# Replacements in a minibinder against a VOC family protein

The target was a VOC family protein from Planctomycetota, possibly a single domain of it: MAKWSKAFWLNLVSTVAFTLTSLFRSPNMKLQPSFKTVTLGVVLGVGLFALTGAKEKQKPVSKPGDFTSTTVDFGIVCSDVERSVDFYTQAVGMTDLSSFDVDAGLAQAVGLTDNQPFKVHVLVLGKGDNATKVKLMEFQKAPGKKANQDFIHSTLGMRYTTIAVKDITVANMRMIAYGSMPLSKGLQEIPDGRFLGLYRDPDGNFIELVGPKSKK

The starting design was a minibinder of 92 residues: MSKEDFLIEKLKEAIKNKNDKEKFKKAADEIDKVLKKEMGFKFSGDIIMNQPPKQKVMALYYSIMYYLVKLDEDSPEAKKLEEKLKELEDYI

This is the structural model for those sequences.
């Protein structure tokens, strides 16, 4: 966990600096998920739950409606699907798993398109049956419009994806090597001691990478 | 010539030719060929070639740094590559 600067915290409420760091400064937190939580100042405004002495036993949330997986998949409509497959495999490091066609009749019957056929490119984050899949597709004859993507708040909807990585320094090198410069001011420490880099995919969608920083 | 020496030689060519689109691409393609063979990863492409010269050079430098991170850090090859990349840092 990166160290919290007093000067940084004093600037947290400043409208000039929208950058934030906090949280766990204990050596125990760096070595493993903390079984103790120290009080966090104004971090994220949610800090009241950081108390060690009030640790609740982790209880199952309500019956989650017979979910058979604890992960979600999501789809991205691309202006150029081959370019997007290249980005998510080469820059991000996902695996190109498979592809399949959806005919126009099925696409319309399930409510996804107005009789447009498409091919789904399935990429996977990691391994295993529950690994998150990213589904990429393109509609050359019915191209979508770009929304305003200046900031995550510029358009309502699904606005960013967060991908946890083993080593954010290495992941950032890979992004830069691909030509995807971070939008963030370098790698930014976040409250849990990990670091965050913000990037765009080929269509301008926000990608957050988060993870521990290597010494090298 | 070792792979590490070759990568550094081509990076130097790319730095020297950062404003010459065709010479830069030639050096970048040679780097990419080695890196793809060694790691299955390629860095060069249309995205990089359309970037400003400084950003293109930075992308190539980081591609070789990424290769360095995959080497055994105690190997003579990794130590040599690290030294040579650091010598070039001021030109990025």
């Amino acid at each position: 966990m990166a160290k919290w600067s007093k000067a940084f915290w004093l600037n947290l409420v400043s409208t000039v600096a929208f950058t934030l760091t906090s949280l766990f400064r204990s050596p125990n937190m760096k070595l493993q998920p903390s079984f103790k939580t120290v009080t966090l100042g104004v971090v994220l405004g949610v800090g009241l739950f950081a108390l060690t002495g009030a640790k609740e036993k982790q209880k199952p949330v309500s019956k989650p409606g017979d979910f058979t997986s604890t992960t979600v998949d999501f789809g991205i409509v691309c202006s150029d699907v081959e370019r997007s497959v290249d980005f998510y495999t080469q820059a991000v490091g996902m695996t190109d798993l498979s592809s399949f066609d959806v005919d126009a009749g099925l696409a319309q019957a399930v409510g996804l398109t107005d009789n447009q056929p498409f091919k789904v490119h399935v990429l996977v984050l990691g391994k295993g049956d529950n690994a998150t899949k990213v589904k990429l597709m393109e509609f050359q004859k019915a191209p979508g419009k770009k929304a305003n993507q200046d900031f995550i708040h510029s358009t309502l909807g699904m606005r960013y994806t967060t991908i946890a990585v083993k080593d954010i320094t290495v992941a950032n090198m890979r992004m830069i090597a691909y030509g995807s410069m971070p939008l963030s001011k370098g790698l930014q420490e976040i409250p849990d001691g990990r670091f965050l880099g913000l990037y765009r995919d080929p269509d301008g969608n926000f990608i957050e990478l988060v993870g521990p920083k290597s010494k090298k | 010539m070792s792979k590490e020496d070759f990568l550094i030689e081509k990076l130097k060519e790319a730095i020297k030719n950062k404003n010459d689109k065709e010479k830069f691409k030639k050096a970048a393609d040679e780097i990419d060929k080695v890196l793809k063979k060694e790691m299955g990863f390629k860095f060069s492409g249309d995205i990089i070639m359309n970037q400003p010269p400084k950003q293109k050079v930075m992308a190539l430098y980081y591609s070789i740094m990424y290769y360095l991170v995959k080497l055994d850090e105690d190997s003579p090859e990794a130590k040599k590559l690290e030294e040579k990349l650091k010598e070039l840092e001021d030109y990025i």

The site centred on a target helix bearing Val170, Met173, Arg174, Ile176, Ala177 and Tyr178, followed by a loop containing Gly179 and Met181. Another helical stretch of the target presented Asp86 and Gln90.

In the starting design, the binder's fourth helix lay against this largely nonpolar surface through Gln55, Met58, Ala59, Tyr62, Met65, Tyr66 and Val69. A binder loop carrying Phe41, Lys42 and Phe43 reached between the target's central helix and its Gln90. Binder Ile47 rested on target Tyr178, and binder Glu73 formed a salt bridge with target Lys216.

All structures and binding outcomes described here were computed rather than measured. Each variant was made from the best design so far, the incumbent, and compared with it.

## Ala59 to Ser

Next to the starting design, the Ala59 to Ser variant was predicted to bind better. Ala59, in the binder's fourth helix, had rested against target Ala177. Serine kept that contact and added a hydrogen bond to the backbone of target Ile176. The pose shifted, and binder Gln51 gained a hydrogen bond to the backbone of target Gly179. Serine probably suited this spot because it offered a hydroxyl with little extra bulk. The variant became the incumbent.

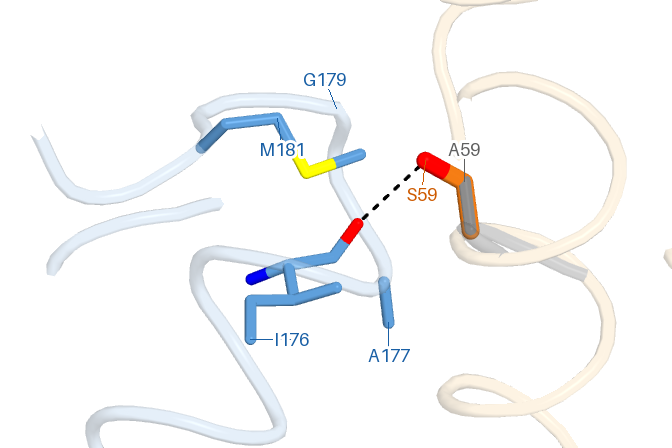
Ala59 to Ser, with the old binder laid onto the new pose, the old side chain in gray, the new in orange, and target Ile176, Ala177, Gly179 and Met181 in blue. The close-ups each come from a single predicted structure, whose polar contacts are dashed; the text goes by what most predictions agree on, which may be fewer bonds.

## Lys42 to Gly

The computed effect of Lys42 to Gly, judged against the incumbent, was neutral. This loop lysine had made a backbone hydrogen bond to target Gln90, which glycine only grazed. As the pose shifted, binder Phe41, Ser44 and Ile47 lost their packing against target Gln90, Tyr178 and Arg83, respectively. These contacts apparently mattered little in this setting, or were compensated in the new pose. Lys42 was retained.

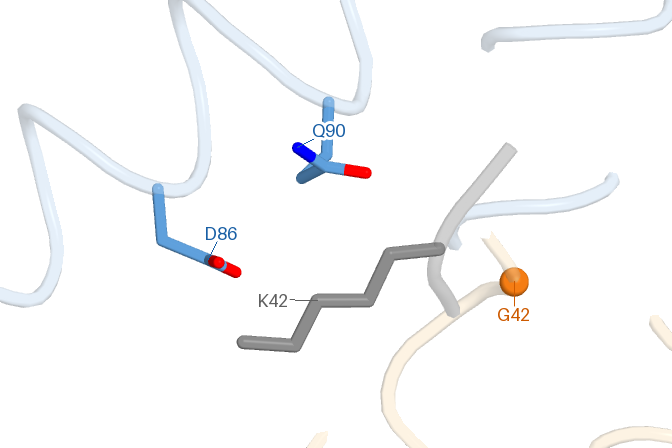
Lys42 to Gly, with target Asp86 and Gln90.

## Phe41 to Ala

The affinity of the Phe41 to Ala variant was estimated to be lower than the incumbent's. From the binder loop, the phenyl ring had lain against target Gln90 and Arg174, whereas alanine scarcely reached Gln90. The binder moved, and its Gln51 lost the hydrogen bond to target Gly179. A methyl group was probably too small to cover the surface that the ring had occupied. The incumbent stood.

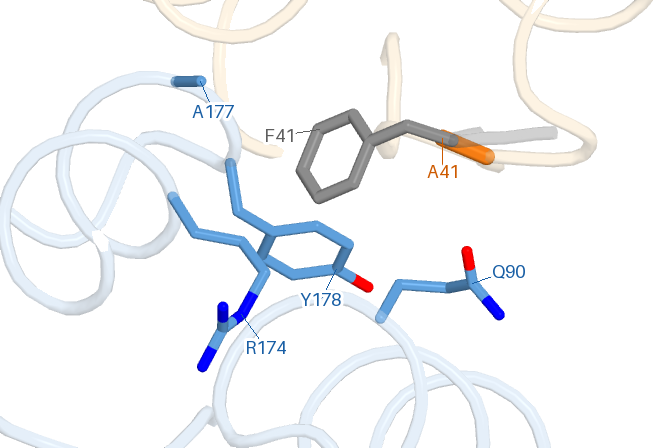
Phe41 to Ala, with target Gln90, Arg174, Ala177 and Tyr178.

## Phe41 to Gln

With Phe41 changed to Gln, the binder was expected to grip the target about as tightly as the incumbent did. In place of the ring's packing, glutamine formed hydrogen bonds to target Arg174 and the backbone of target Gln90, while binder Lys42 lost its own bond to Gln90. Polar contacts thus seemed able to substitute for nonpolar ones in this pose, without a net gain. Phe41 stayed.

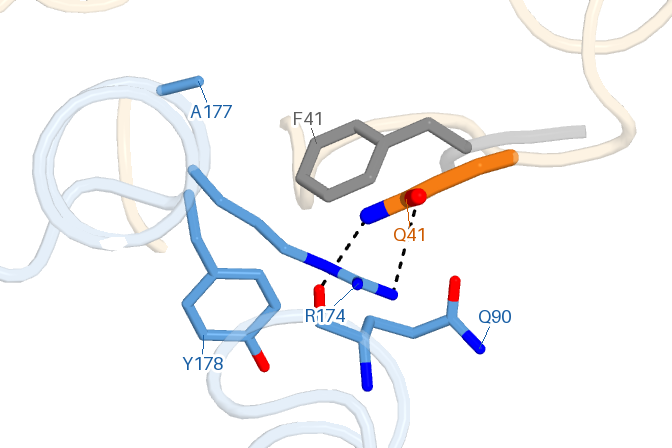
Phe41 to Gln, with target Gln90, Arg174, Ala177 and Tyr178.

## Gly40 to Glu

Applied to the incumbent, Gly40 to Glu was predicted to be neutral for binding. The loop glycine had made no lasting contact with the target, and glutamate merely brushed target Gln90. In a shifted pose, binder Phe41 gained packing on target Ala177 and Tyr178, but binder Phe43 left Tyr178 and binder Gln51 lost its bond to target Gly179. The gains and losses may have cancelled, and the replacement was not kept.

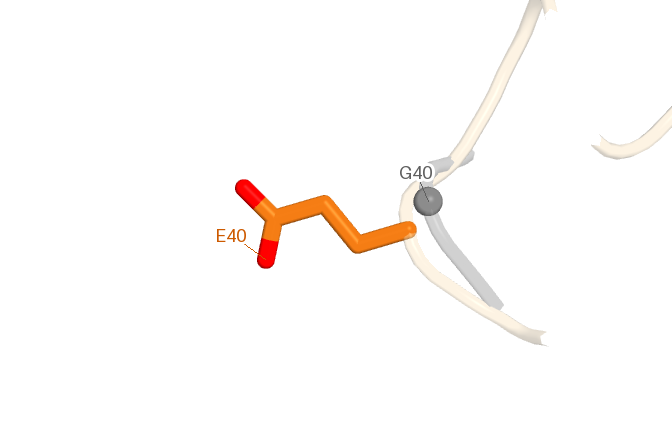
Gly40 to Glu, with no target residue near enough to be drawn.

## Gly45 to Leu

Compared with the incumbent, the Gly45 to Leu variant was modelled as binding better. Neither residue at this position in the binder's third helix touched the target consistently, but the pose shifted. Binder Ser44 gained a backbone-to-backbone hydrogen bond with target Tyr178, and binder Phe41 moved off target Gln90 and onto Ala177 and Tyr178. Binder Phe43 and Ile47 gave up their contacts with target Ala177 and Arg83, respectively.

The benefit was presumably indirect. Leucine favors a helical backbone much more than glycine does, and may have steadied the helix and the adjoining loop. Leu45 was carried forward with Ser59.

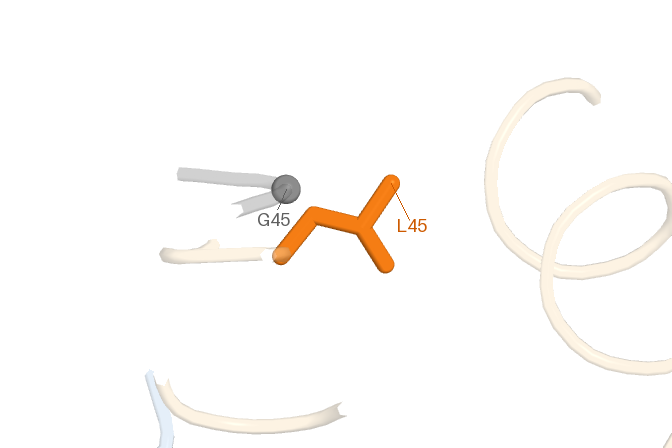
Gly45 to Leu, with no target residue close enough to appear.

## Tyr66 to Arg

The predicted effect of Tyr66 to Arg was a large reduction in binding relative to the incumbent. Tyr66, in the fourth helix, had lain across target Val170 and Arg174. The variant could not be placed reliably on the target, so its contacts were unknown. Plausible causes were the loss of aromatic packing and the arrival of a positive charge beside Arg174. The replacement was discarded.

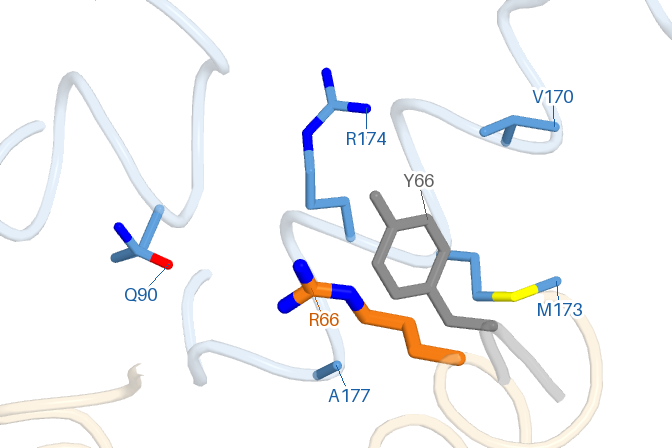
Tyr66 to Arg, with target Gln90, Val170, Met173, Arg174 and Ala177.

## Glu73 to Tyr

The estimated affinity of the Glu73 to Tyr variant fell below the incumbent's. By this stage Glu73, in the loop after the fourth helix, made only glancing contact with target Lys216, and tyrosine found no stable partner. So small a change in contacts did not readily explain the result, although the glutamate may have attracted the lysine at a distance. Glu73 was kept.

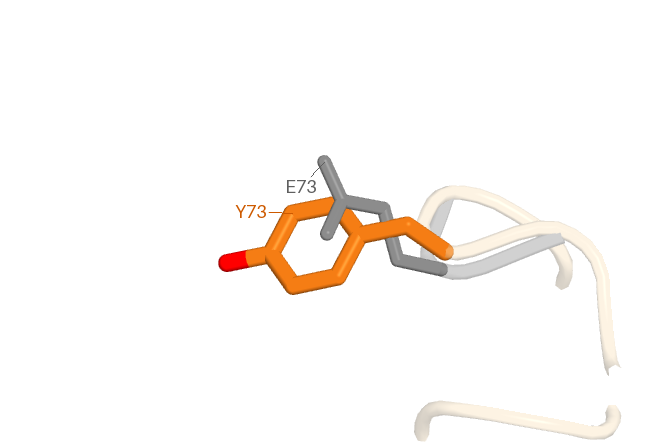
Glu73 to Tyr, with the old binder laid onto the new pose and no target residue near enough to be drawn.

## Ser44 to His

Once Ser44 was changed to His, the binder was expected to hold the target more loosely than the incumbent did. The loop serine had packed against target Tyr178 and shared a backbone hydrogen bond with it. Histidine kept the packing but lost that bond, and instead rested on target Asp86 and hydrogen-bonded to it.

Binder Ile47 gained contact with target Arg83 and Tyr178, as did binder Gln51 with target Gly179. Within the binder loop, however, Phe41 left target Arg174, Lys42 lost its bond to target Gln90, and Phe43 left target Tyr178. The new contacts apparently did not repay this disturbance, and Ser44 remained.

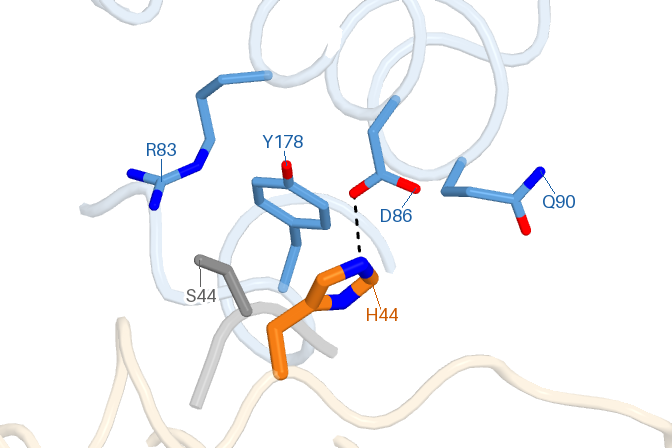
Ser44 to His, with target Arg83, Asp86, Gln90 and Tyr178.

## Asp32 to Lys

Applied to the incumbent, Asp32 to Lys was predicted to benefit binding. The position lay in the binder's second helix, where neither side chain had a persistent contact with the target. Elsewhere, binder Asp46 lost a salt bridge to target Arg83, so the contacts did not explain the improvement. Reversing the charge might have altered the binder's stability or its long-range electrostatics. Lys32 joined Leu45 and Ser59 in the incumbent.

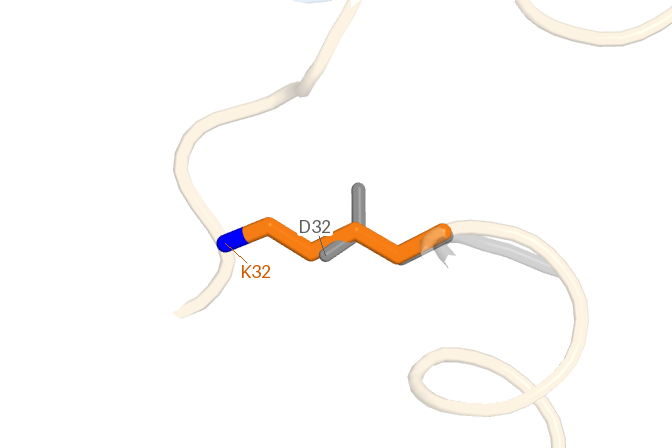
Asp32 to Lys, with no target residue close enough to be shown.

## Tyr62 to Arg

Next to the incumbent, the Tyr62 to Arg variant was computed to bind far worse. From the middle of the fourth helix, Tyr62 had covered target Met173, Ile176 and Ala177. The variant adopted a different pose, in which arginine hydrogen-bonded to the backbone of target Pro182 and Ser184. Burying a charge against nonpolar side chains is costly, which probably made arginine a poor substitute for the ring. Tyr62 was retained.

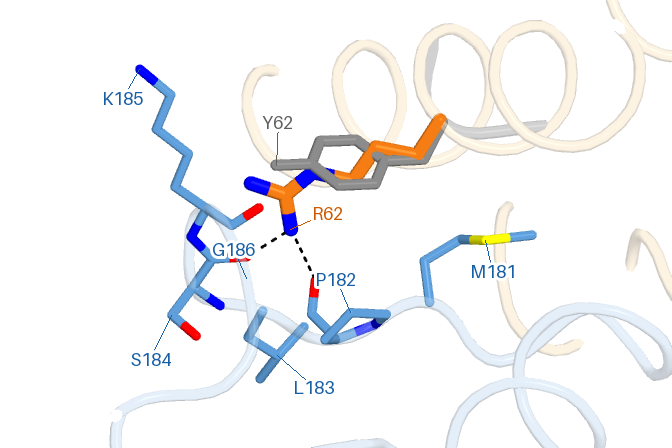
Tyr62 to Arg, with the old binder laid onto the new pose, beside target residues Met181 through Gly186.

## Met65 to Tyr

Judged against the incumbent, the modelled effect of Met65 to Tyr was a large loss of binding. Both side chains lay against target Met173 from the fourth helix, and in the variant binder Asp46 regained its salt bridge with target Arg83. These contacts gave no clear reason for the loss. A rigid, bulky ring may have fitted less well than flexible methionine, even while touching the same partner. Met65 stayed.

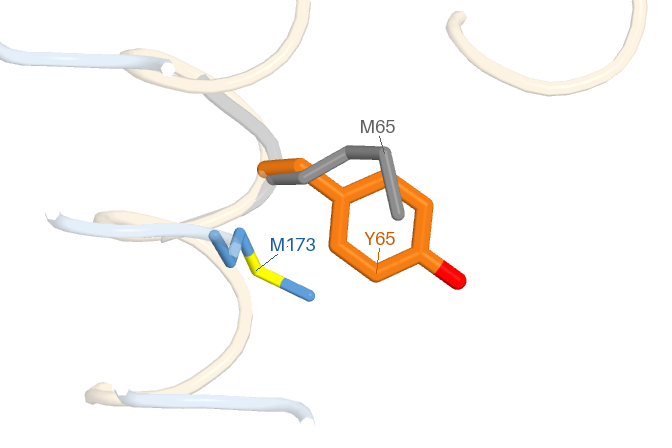
Met65 to Tyr, with target Met173.

## Ile92 to Val

The affinity of the Ile92 to Val variant was estimated to be close to the incumbent's. This was the binder's C-terminal residue, and it had no sustained contact with the target in either form. Shortening a side chain outside the interface presumably changed little. The incumbent was unchanged.

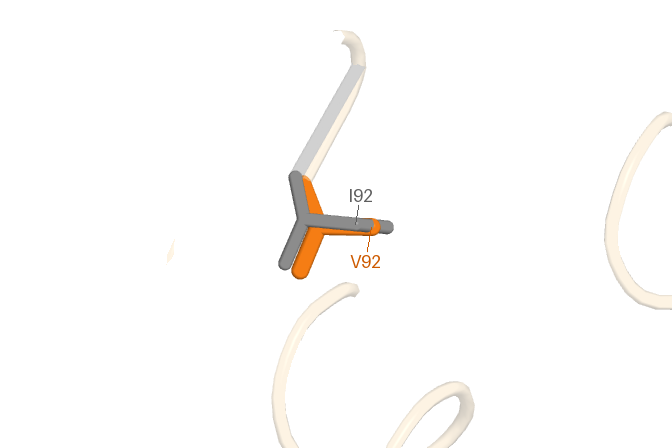
Ile92 to Val, with no target residue near enough to appear.

## Phe41 to Gln, alongside Lys32 and Leu45

When Phe41 was changed to Gln in this background, the binder was expected to grip more loosely than the incumbent did. The ring had by now settled on target Arg174, Ala177 and Tyr178, whereas glutamine only skimmed target Gln90 and Arg174. The pose shifted, and binder Phe43 and Gln51 gained packing on target Ala177 and Gly179, respectively. However, binder Lys42 no longer packed against target Gln90, and binder Ser44 lost both its packing and its backbone bond with target Tyr178.

The same replacement had earlier been neutral. The loop arrangement that arrived with Leu45 probably depended more on the ring, and glutamine no longer made its compensating hydrogen bonds. Phe41 was kept.

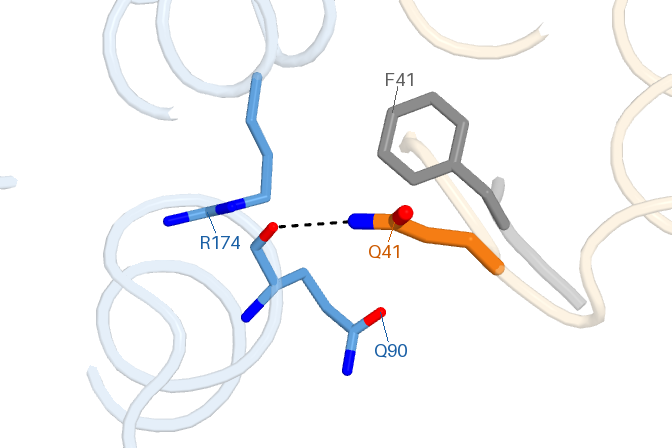
Phe41 to Gln, with the old binder laid onto the new pose, beside target Gln90 and Arg174.

## Tyr66 to Trp

Applied to the incumbent, Tyr66 to Trp was predicted to be strongly detrimental to binding. The tyrosine had packed against target Val170 and Arg174 and, in this incumbent, hydrogen-bonded to Arg174. Tryptophan kept the packing and also reached target Met173, but lacked the hydrogen bond. The pose shifted, and binder Phe41 lost contact with Arg174. Together with the arginine variant, this suggested that the position depended on tyrosine's particular shape and perhaps its hydroxyl. The replacement was not kept.

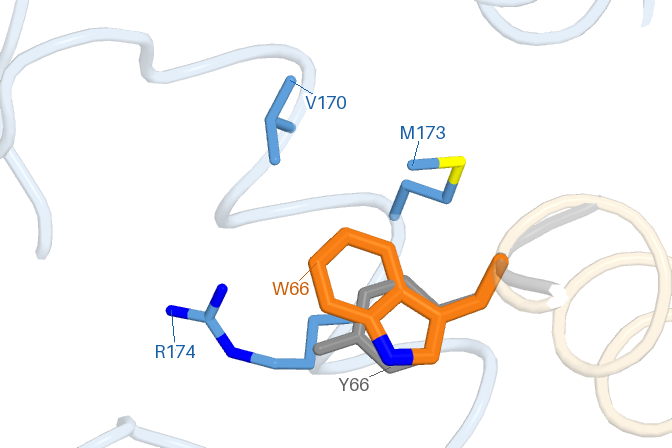
Tyr66 to Trp, with the old binder laid onto the new pose, beside target Val170, Met173 and Arg174.

## The final design

The best design combined Asp32 to Lys, Gly45 to Leu and Ala59 to Ser: MSKEDFLIEKLKEAIKNKNDKEKFKKAADEIKKVLKKEMGFKFSLDIIMNQPPKQKVMSLYYSIMYYLVKLDEDSPEAKKLEEKLKELEDYI

It was predicted to bind far better than the starting design, and its interface was modelled with confidence. Of its three new residues, only Ser59 made steady contact with the target.

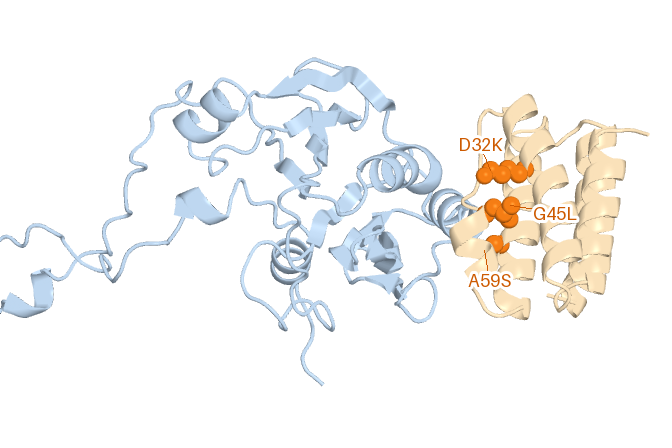
The whole final complex, with the target in pale blue, the binder in pale orange and the side chains that differ from the start as orange spheres.

## What the target asked of a binder

The predictions favored a binder helix presenting well-fitted, uncharged side chains to the target helix. Binder Tyr62 covered target Met173, Ile176 and Ala177, flexible Met65 met target Met173, and Tyr66 lay on target Val170 and Arg174 while hydrogen-bonding to the latter. At binder position 59, a small hydroxyl side chain that could reach the backbone of target Ile176 was preferred to alanine. Binder Met58 and Val69 extended the nonpolar face, although neither was varied.

In the binder loop, the predictions favored an aromatic Phe41 against target Arg174, Ala177 and Tyr178, and a small Ser44 whose backbone paired with that of Tyr178. Outside the contact surface, they favored helix-forming leucine at binder position 45 and lysine at 32.

The largest predicted penalties came from arginine at binder position 62 or 66, tyrosine at 65 and tryptophan at 66. Also disfavored were alanine at 41, histidine at 44 and tyrosine in place of Glu73. Glutamine at 41 was tolerated only in the earlier loop arrangement, so a neutral prediction in one design did not guarantee the same in its successors.